# Mutating a minibinder against a Sphingomonadales dehydrogenase

The target is a dehydrogenase from Sphingomonadales.

Target sequence: MKKSLLICAMTALAFSSGASAARETVAQKGEARLAKMLEGRVAGEPRSCIPVMLSDRLQVIDQTAVVYDAGKTIYVARPQNPKSLDSDDILVIKRFGSELCKQDVIHTIDRTMGFMTGVIFLDDFVPYTKP

Starting binder sequence: SPRYREVLRQFRELAEEGRRNGMSLEDMARALLRLFREAGLTDAVEMVMIAAQVLDEEELDEFLRALNREKPNEYIFVRRQ

The two are predicted to dock like this:
Amino acid sequence: MKKSLLICAMTALAFSSGASAARETVAQKGEARLAKMLEGRVAGEPRSCIPVMLSDRLQVIDQTAVVYDAGKTIYVARPQNPKSLDSDDILVIKRFGSELCKQDVIHTIDRTMGFMTGVIFLDDFVPYTKP
Amino acid sequence: SPRYREVLRQFRELAEEGRRNGMSLEDMARALLRLFREAGLTDAVEMVMIAAQVLDEEELDEFLRALNREKPNEYIFVRRQ
């Protein structure tokens, strides 16, 4: 998929959607969802901070990425440890003005027990835009 | 702490009442946020820790959306979509 670039990623989603979906891992499902969101877009220069004006546009893809869909640009930050991005956890992101930065502290709250459990470390935000 | 447990008890009772009365998820979220405000609980992280113990998935999602829209806010709370 990655070696066959955008074309194989798009065609692989079309080919695989009918037959193999039942056996995908969480990480594979996360990558497929992310690839679909980024279809037709190209990566720009990484940034440490992004503007987050509408928190409703901030999304978590299990074991894959934190995504901010700003419309023309989709920003993607990957966790340094993918397993730290658990689908059951509630992410606690401390705001600093109207920006979100990779160095901002992101804590997790366990959905089941309701207590603080850990910290998520992100890599840079990569902006994705349509050419 | 005794205060934490009392607010948790009140929160649970209000959520159960909202379910019995057929409140919408949005109205329930607003009522639950009002409970915290009236109890003088201003720490949004503590609010979420309580809510996680009481609310089901759809209730929690709507509560987090409502909390994220509160002003002033110091945090954003995000779950998977």

All structures and binding effects here are computed rather than measured, and could be mistaken.

## L60A

Problem: Does the binder mutation L60A weaken the interaction with the target?

Solution: Yes, it is predicted to weaken it. L60, in the binder's fourth helix, rests against target R111, whereas alanine makes no steady contact. The backbone hydrogen bonds from binder A52 and L55 to that arginine also vanish, suggesting that a larger side chain helps hold it in place.

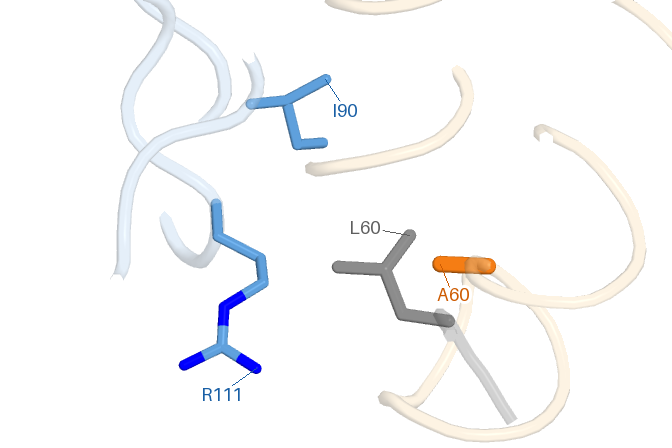
L60A beside target I90 and R111, with the old side chain gray, the new one orange and target residues blue. Each close-up shows one of several predicted models, with close polar atoms joined by dashes; the discussion ignores those that don't recur across predictions.

## E57R

Problem: Would the E57R variant hurt the starting binder's grip?

Solution: Yes, it would weaken predicted binding. Binder E57, also in helix 4, forms a salt bridge with target R111. The mutation replaces that attraction with neighboring positive charges, which probably repel.

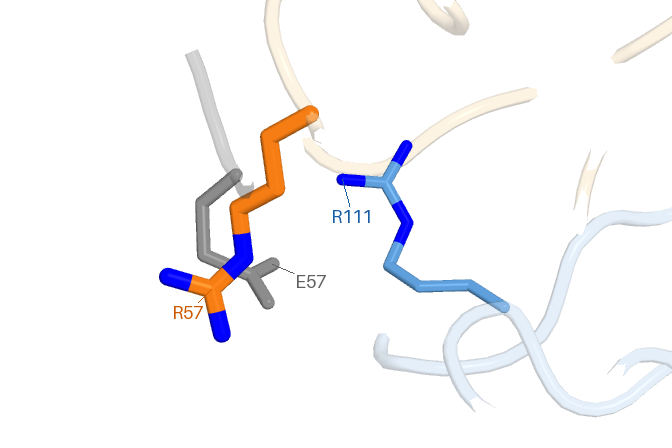
E57R beside target R111.

## L60Y/E74K

Problem: Does the L60Y/E74K variant hold onto the target as well as the starting design?

Solution: No, it is predicted to hold on far less well. Originally, binder L60 touches target R111, and binder loop residue E74 pairs with target K94. Tyrosine might crowd the first site and lysine be repelled at the second, but the variant cannot be placed reliably enough to tell.

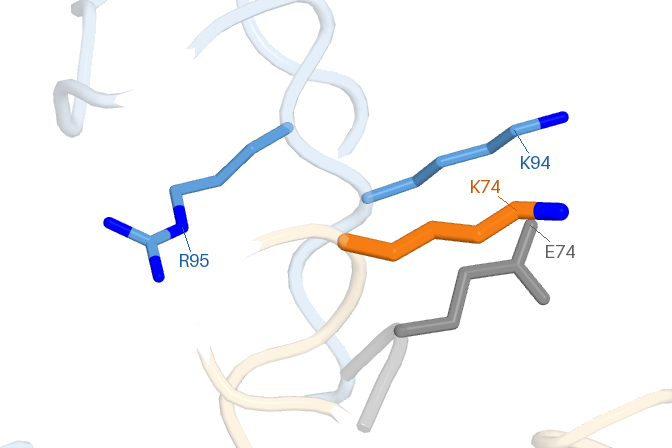
E74K beside target K94 and R95.

## E57R/E74P

Problem: Does E57R/E74P weaken the interaction?

Solution: Yes, the modelled interaction weakens. Binder P74 keeps the backbone hydrogen bond with target R95, but the salt bridges to target K94 and R111 are gone. Binder R57 touches the latter, bringing like charges together. Since E57R is unfavorable alone, proline's share is unclear.

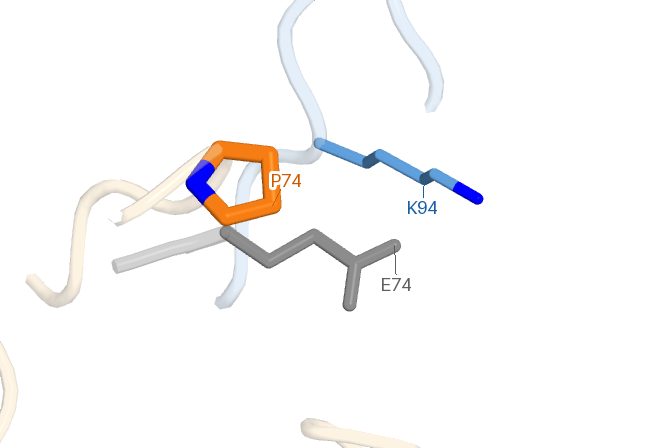
E74P beside target K94.

## A52I/L60R

Problem: Would the A52I/L60R variant hurt the binder's grip?

Solution: Yes, binding is expected to weaken. In binder helix 3, I52 nestles against target I90, I109, R111, T112 and G114, but loses alanine's backbone hydrogen bond to target R111. Binder R60 bonds to that arginine's backbone while placing a like charge nearby. Repulsion may outweigh the added packing, though neither mutation is tested alone.

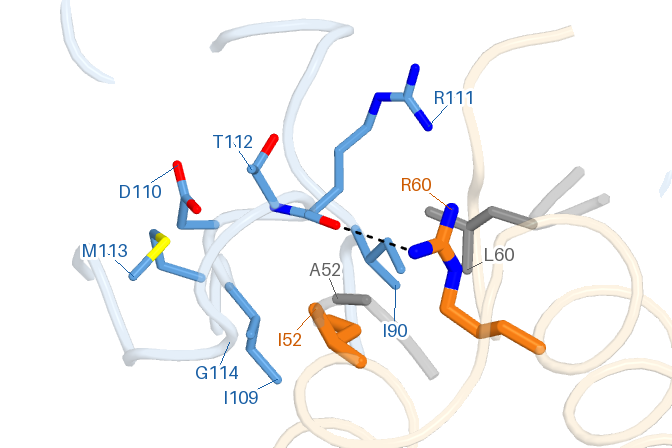
A52I/L60R beside target I90 and the stretch from I109 to G114.

## L60I

Problem: Does the L60I variant still hold on as well as the starting design?

Solution: Yes, and even better in the prediction. Like leucine, isoleucine lies against target R111, and the backbone hydrogen bonds from binder A52 and L55 survive. Branching closer to the backbone may suit this space while keeping it nonpolar.

Binder V45 and V48 gain contact with target V92, but they also do so in poorer variants, so that alone cannot explain the improvement. L60I is carried forward as the best design so far.

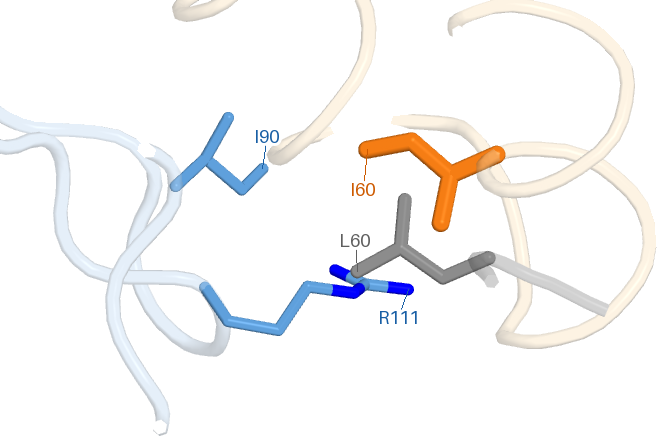
L60I beside target I90 and R111.

## I60K/Q81F

Problem: Does I60K/Q81F weaken the interaction, compared with the best design so far?

Solution: Yes, it weakens the computed interaction. Binder K60 still touches target R111 and bonds to its backbone, but adds a like charge, and binder A52 and L55 lose their bonds to it. At the binder's tail, Q81 only grazes target R33, while F81 leans on target Q59. Lysine is the likelier cause, although the effects are not separated.

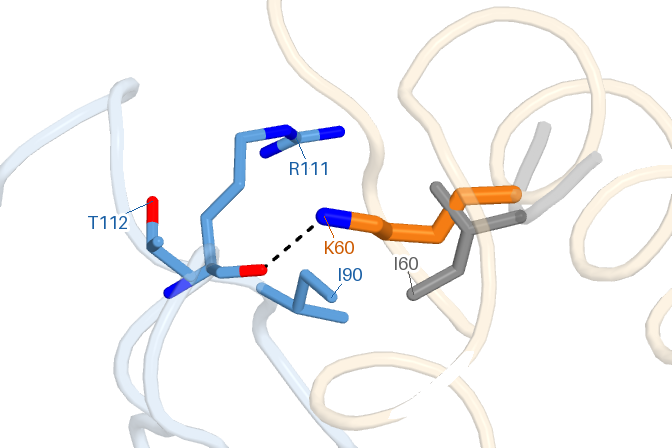
I60K beside target I90, R111 and T112.

## N73D

Problem: Would the N73D variant hurt the binder's grip?

Solution: Yes, it would weaken modelled binding. N73, in the loop before the binder's strand, sits against target G97 and shares a backbone hydrogen bond with it. Aspartate gives up both and merely brushes target R95. Binder V45 and V48 also leave target V92, so the added charge may shift how the binder sits.

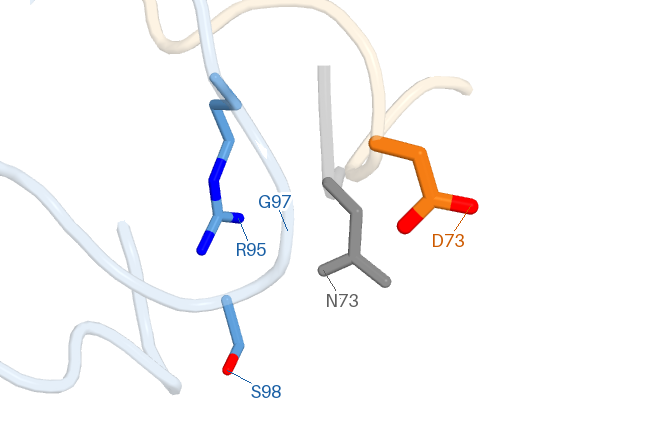
N73D beside target R95, G97 and S98.

## L64R

Problem: Does the L64R variant still hold onto the target as well as before?

Solution: No, its predicted hold is far weaker. L64, in binder helix 4, covers the hydrophobic target I90. Arginine instead forms a salt bridge with target D56, while binder A52, L55 and I60 lose their hold on target R111. The new charge pair apparently cannot repay this disruption.

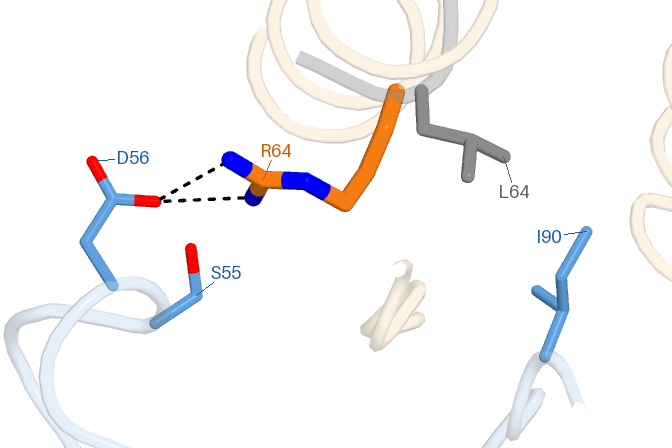
L64R beside target S55, D56 and I90.

## I60E/E74D

Problem: Does I60E/E74D weaken the interaction?

Solution: Yes, it is predicted to weaken it greatly. Glutamate might seem a natural partner for target R111, yet binder E60 hardly reaches it, losing isoleucine's packing, and the bonds from binder A52 and L55 disappear. Binder D74 retains the backbone bond with target R95. This points to position 60 needing nonpolar bulk, though E74D may contribute.

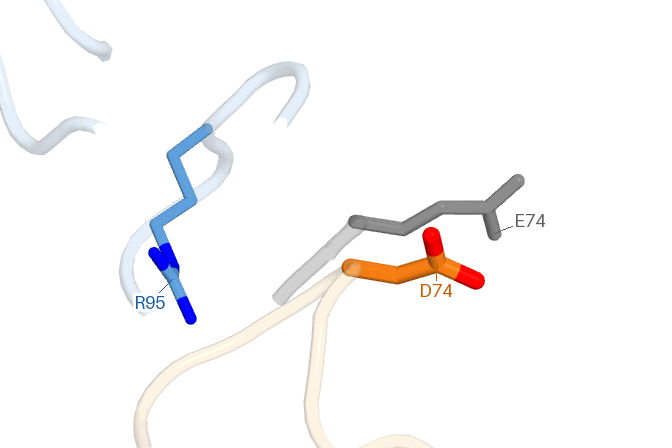
E74D beside target R95.

## A44P/Q53R

Problem: Would the A44P/Q53R variant hurt the binder's grip?

Solution: No, it is expected to improve it. Both positions lie in binder helix 3, where A44 only skims target V92 and Q53 skims target M113 and G114. Now proline settles onto target V92, and the long arginine hydrogen-bonds to the backbone of target M113. Binder V45 also reaches target I109.

Either mutation or both could supply the gain. They join L60I in the best design so far.

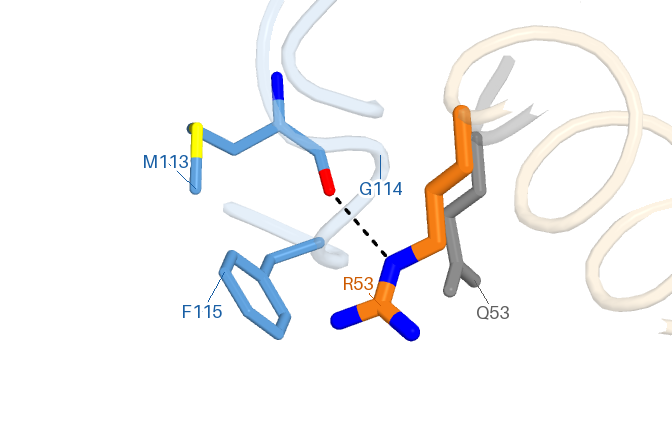
Q53R beside target M113, G114 and F115.

## E57D/N73D

Problem: Does the E57D/N73D variant hold on as well as this updated design?

Solution: No, it holds on less well in the model. Binder D57 preserves the salt bridge with target R111 but sits near the negatively charged target D88. Binder D73 again loses target G97. N73D was already unfavorable alone, so any cost of E57D is uncertain.

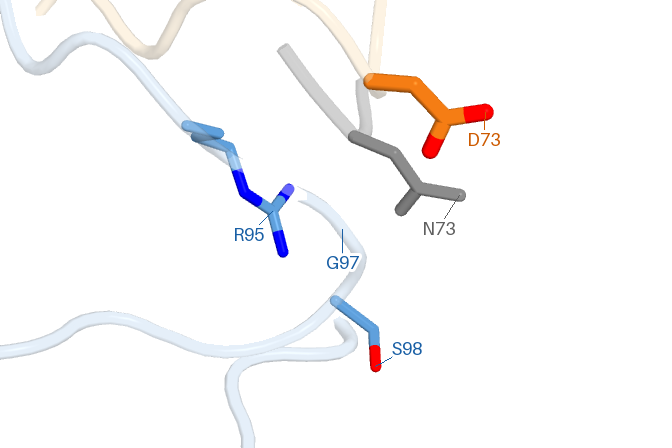
N73D, from E57D/N73D, beside target R95, G97 and S98.

## R80P

Problem: Does R80P weaken the interaction?

Solution: No, the predicted interaction is essentially unaffected. In the binder's tail, R80 makes a salt bridge with target D62 and a hydrogen bond to the backbone of target S87. Proline loses these, stays against target V60 and S87, and adds packing with target L85, D86 and L91. The trade seems even, and the binder keeps R80.

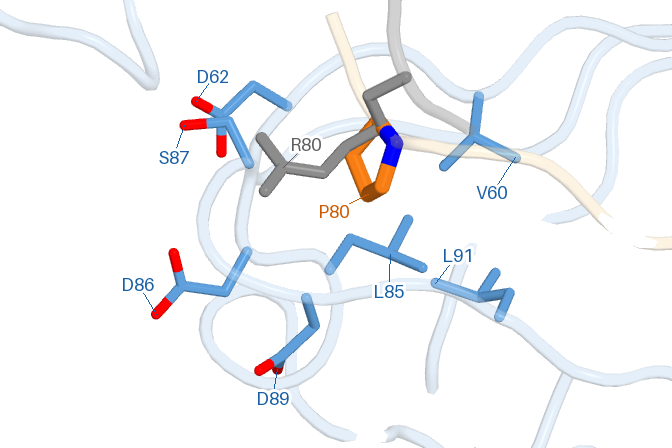
R80P beside target V60, D62, L85, D86, S87 and L91.

## M49Q/N73D

Problem: Would the M49Q/N73D variant hurt the binder's grip?

Solution: Yes, it would weaken computed binding. In binder helix 3, Q49 keeps methionine's contacts with target I109 and G114 and adds a hydrogen bond to the latter's backbone. Binder D73 retains target G97 this time, so the contacts do not explain the result. Aspartate's charge may carry a cost even when the loop stays attached.

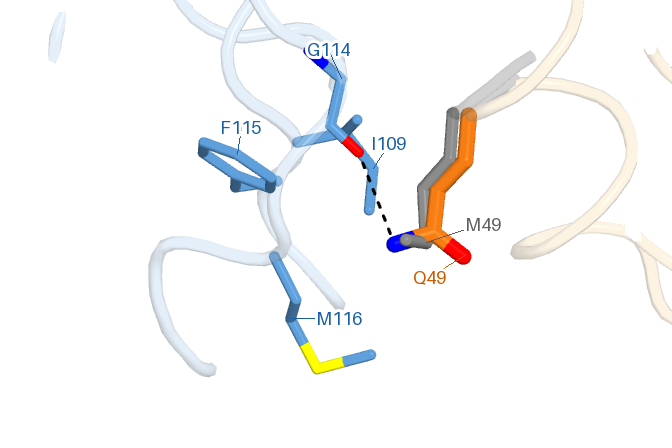
M49Q beside target I109, G114, F115 and M116.

## R79P

Problem: Does the R79P variant still hold onto the target as well as before?

Solution: No, it is predicted to hold on less well. R79, just after the binder's strand, lies against target I90 and R111, despite sharing the latter's charge. Proline removes that repulsion but also most of the packing, and binder P44 and V45 slip off target V92. The long side chain may be worth more than its charge costs, or proline may constrain the backbone unfavorably.

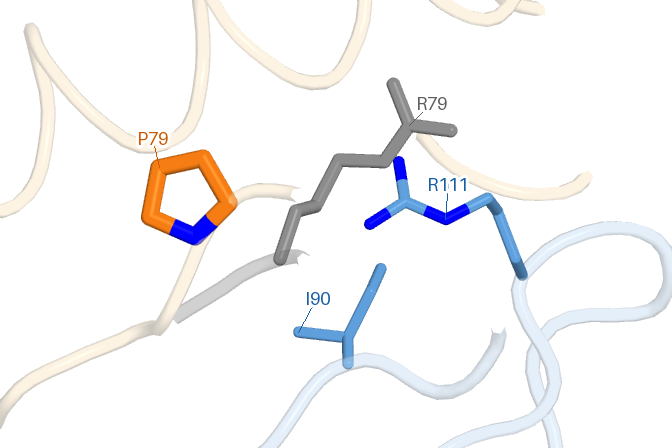
R79P beside target I90 and R111.

## R53Y

Problem: Does R53Y weaken the interaction?

Solution: Yes, the modelled interaction weakens. Binder R53 bonds to the backbone of target M113, whereas tyrosine makes only glancing contact with target R111, T112 and M113. Binder P44 and V45 again leave target V92. The rigid ring probably cannot reproduce arginine's flexible reach.

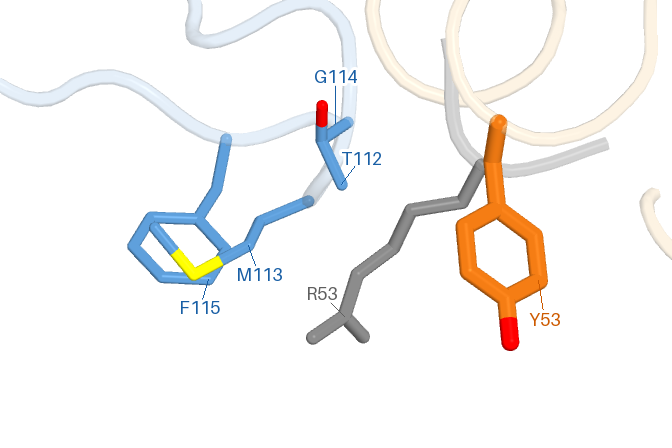
R53Y beside target T112, M113, G114 and F115.

## The resulting design

The best design overall carries A44P/Q53R/L60I, and its interface is predicted with confidence.

Final binder sequence: SPRYREVLRQFRELAEEGRRNGMSLEDMARALLRLFREAGLTDPVEMVMIAARVLDEEEIDEFLRALNREKPNEYIFVRRQ

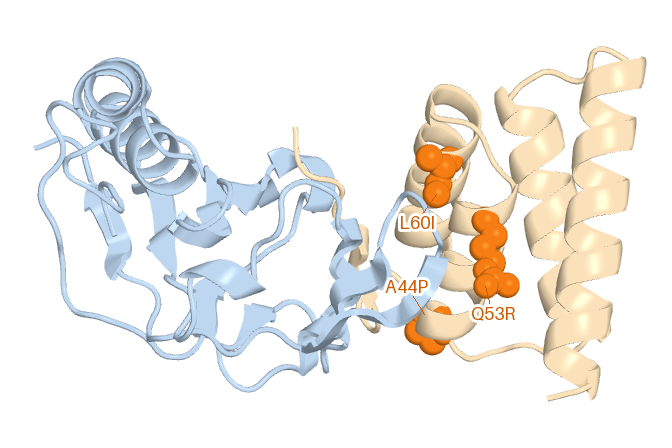
The final complex, with the target pale blue, the binder pale orange and the side chains of A44P/Q53R/L60I as orange spheres.

## What this target wants from a binder

The predictions favor surrounding target R111 with an acidic side chain at binder position 57, isoleucine at 60, and backbone hydrogen bonds from 52 and 55. They also favor nonpolar cover for target I90, V92 and I109, supplied by binder P44, V45, V48, M49 and L64. Binder I76 and V78, never mutated here, pair their backbones with target I93 and L91.

Around this core, the preferred binder has arginine at 53 to reach the target backbone, neutral asparagine at 73, and arginine's long side chain at 79. Position 80 accepts arginine or proline.

The predictions disfavor arginine at binder positions 57 and 64, alanine at 60, aspartate at 73, tyrosine at 53 and proline at 79. Charged residues and tyrosine at 60 also fare poorly, though always alongside another mutation. A new salt bridge or hydrogen bond appears to be poor compensation for disturbing the packing around target I90 and R111.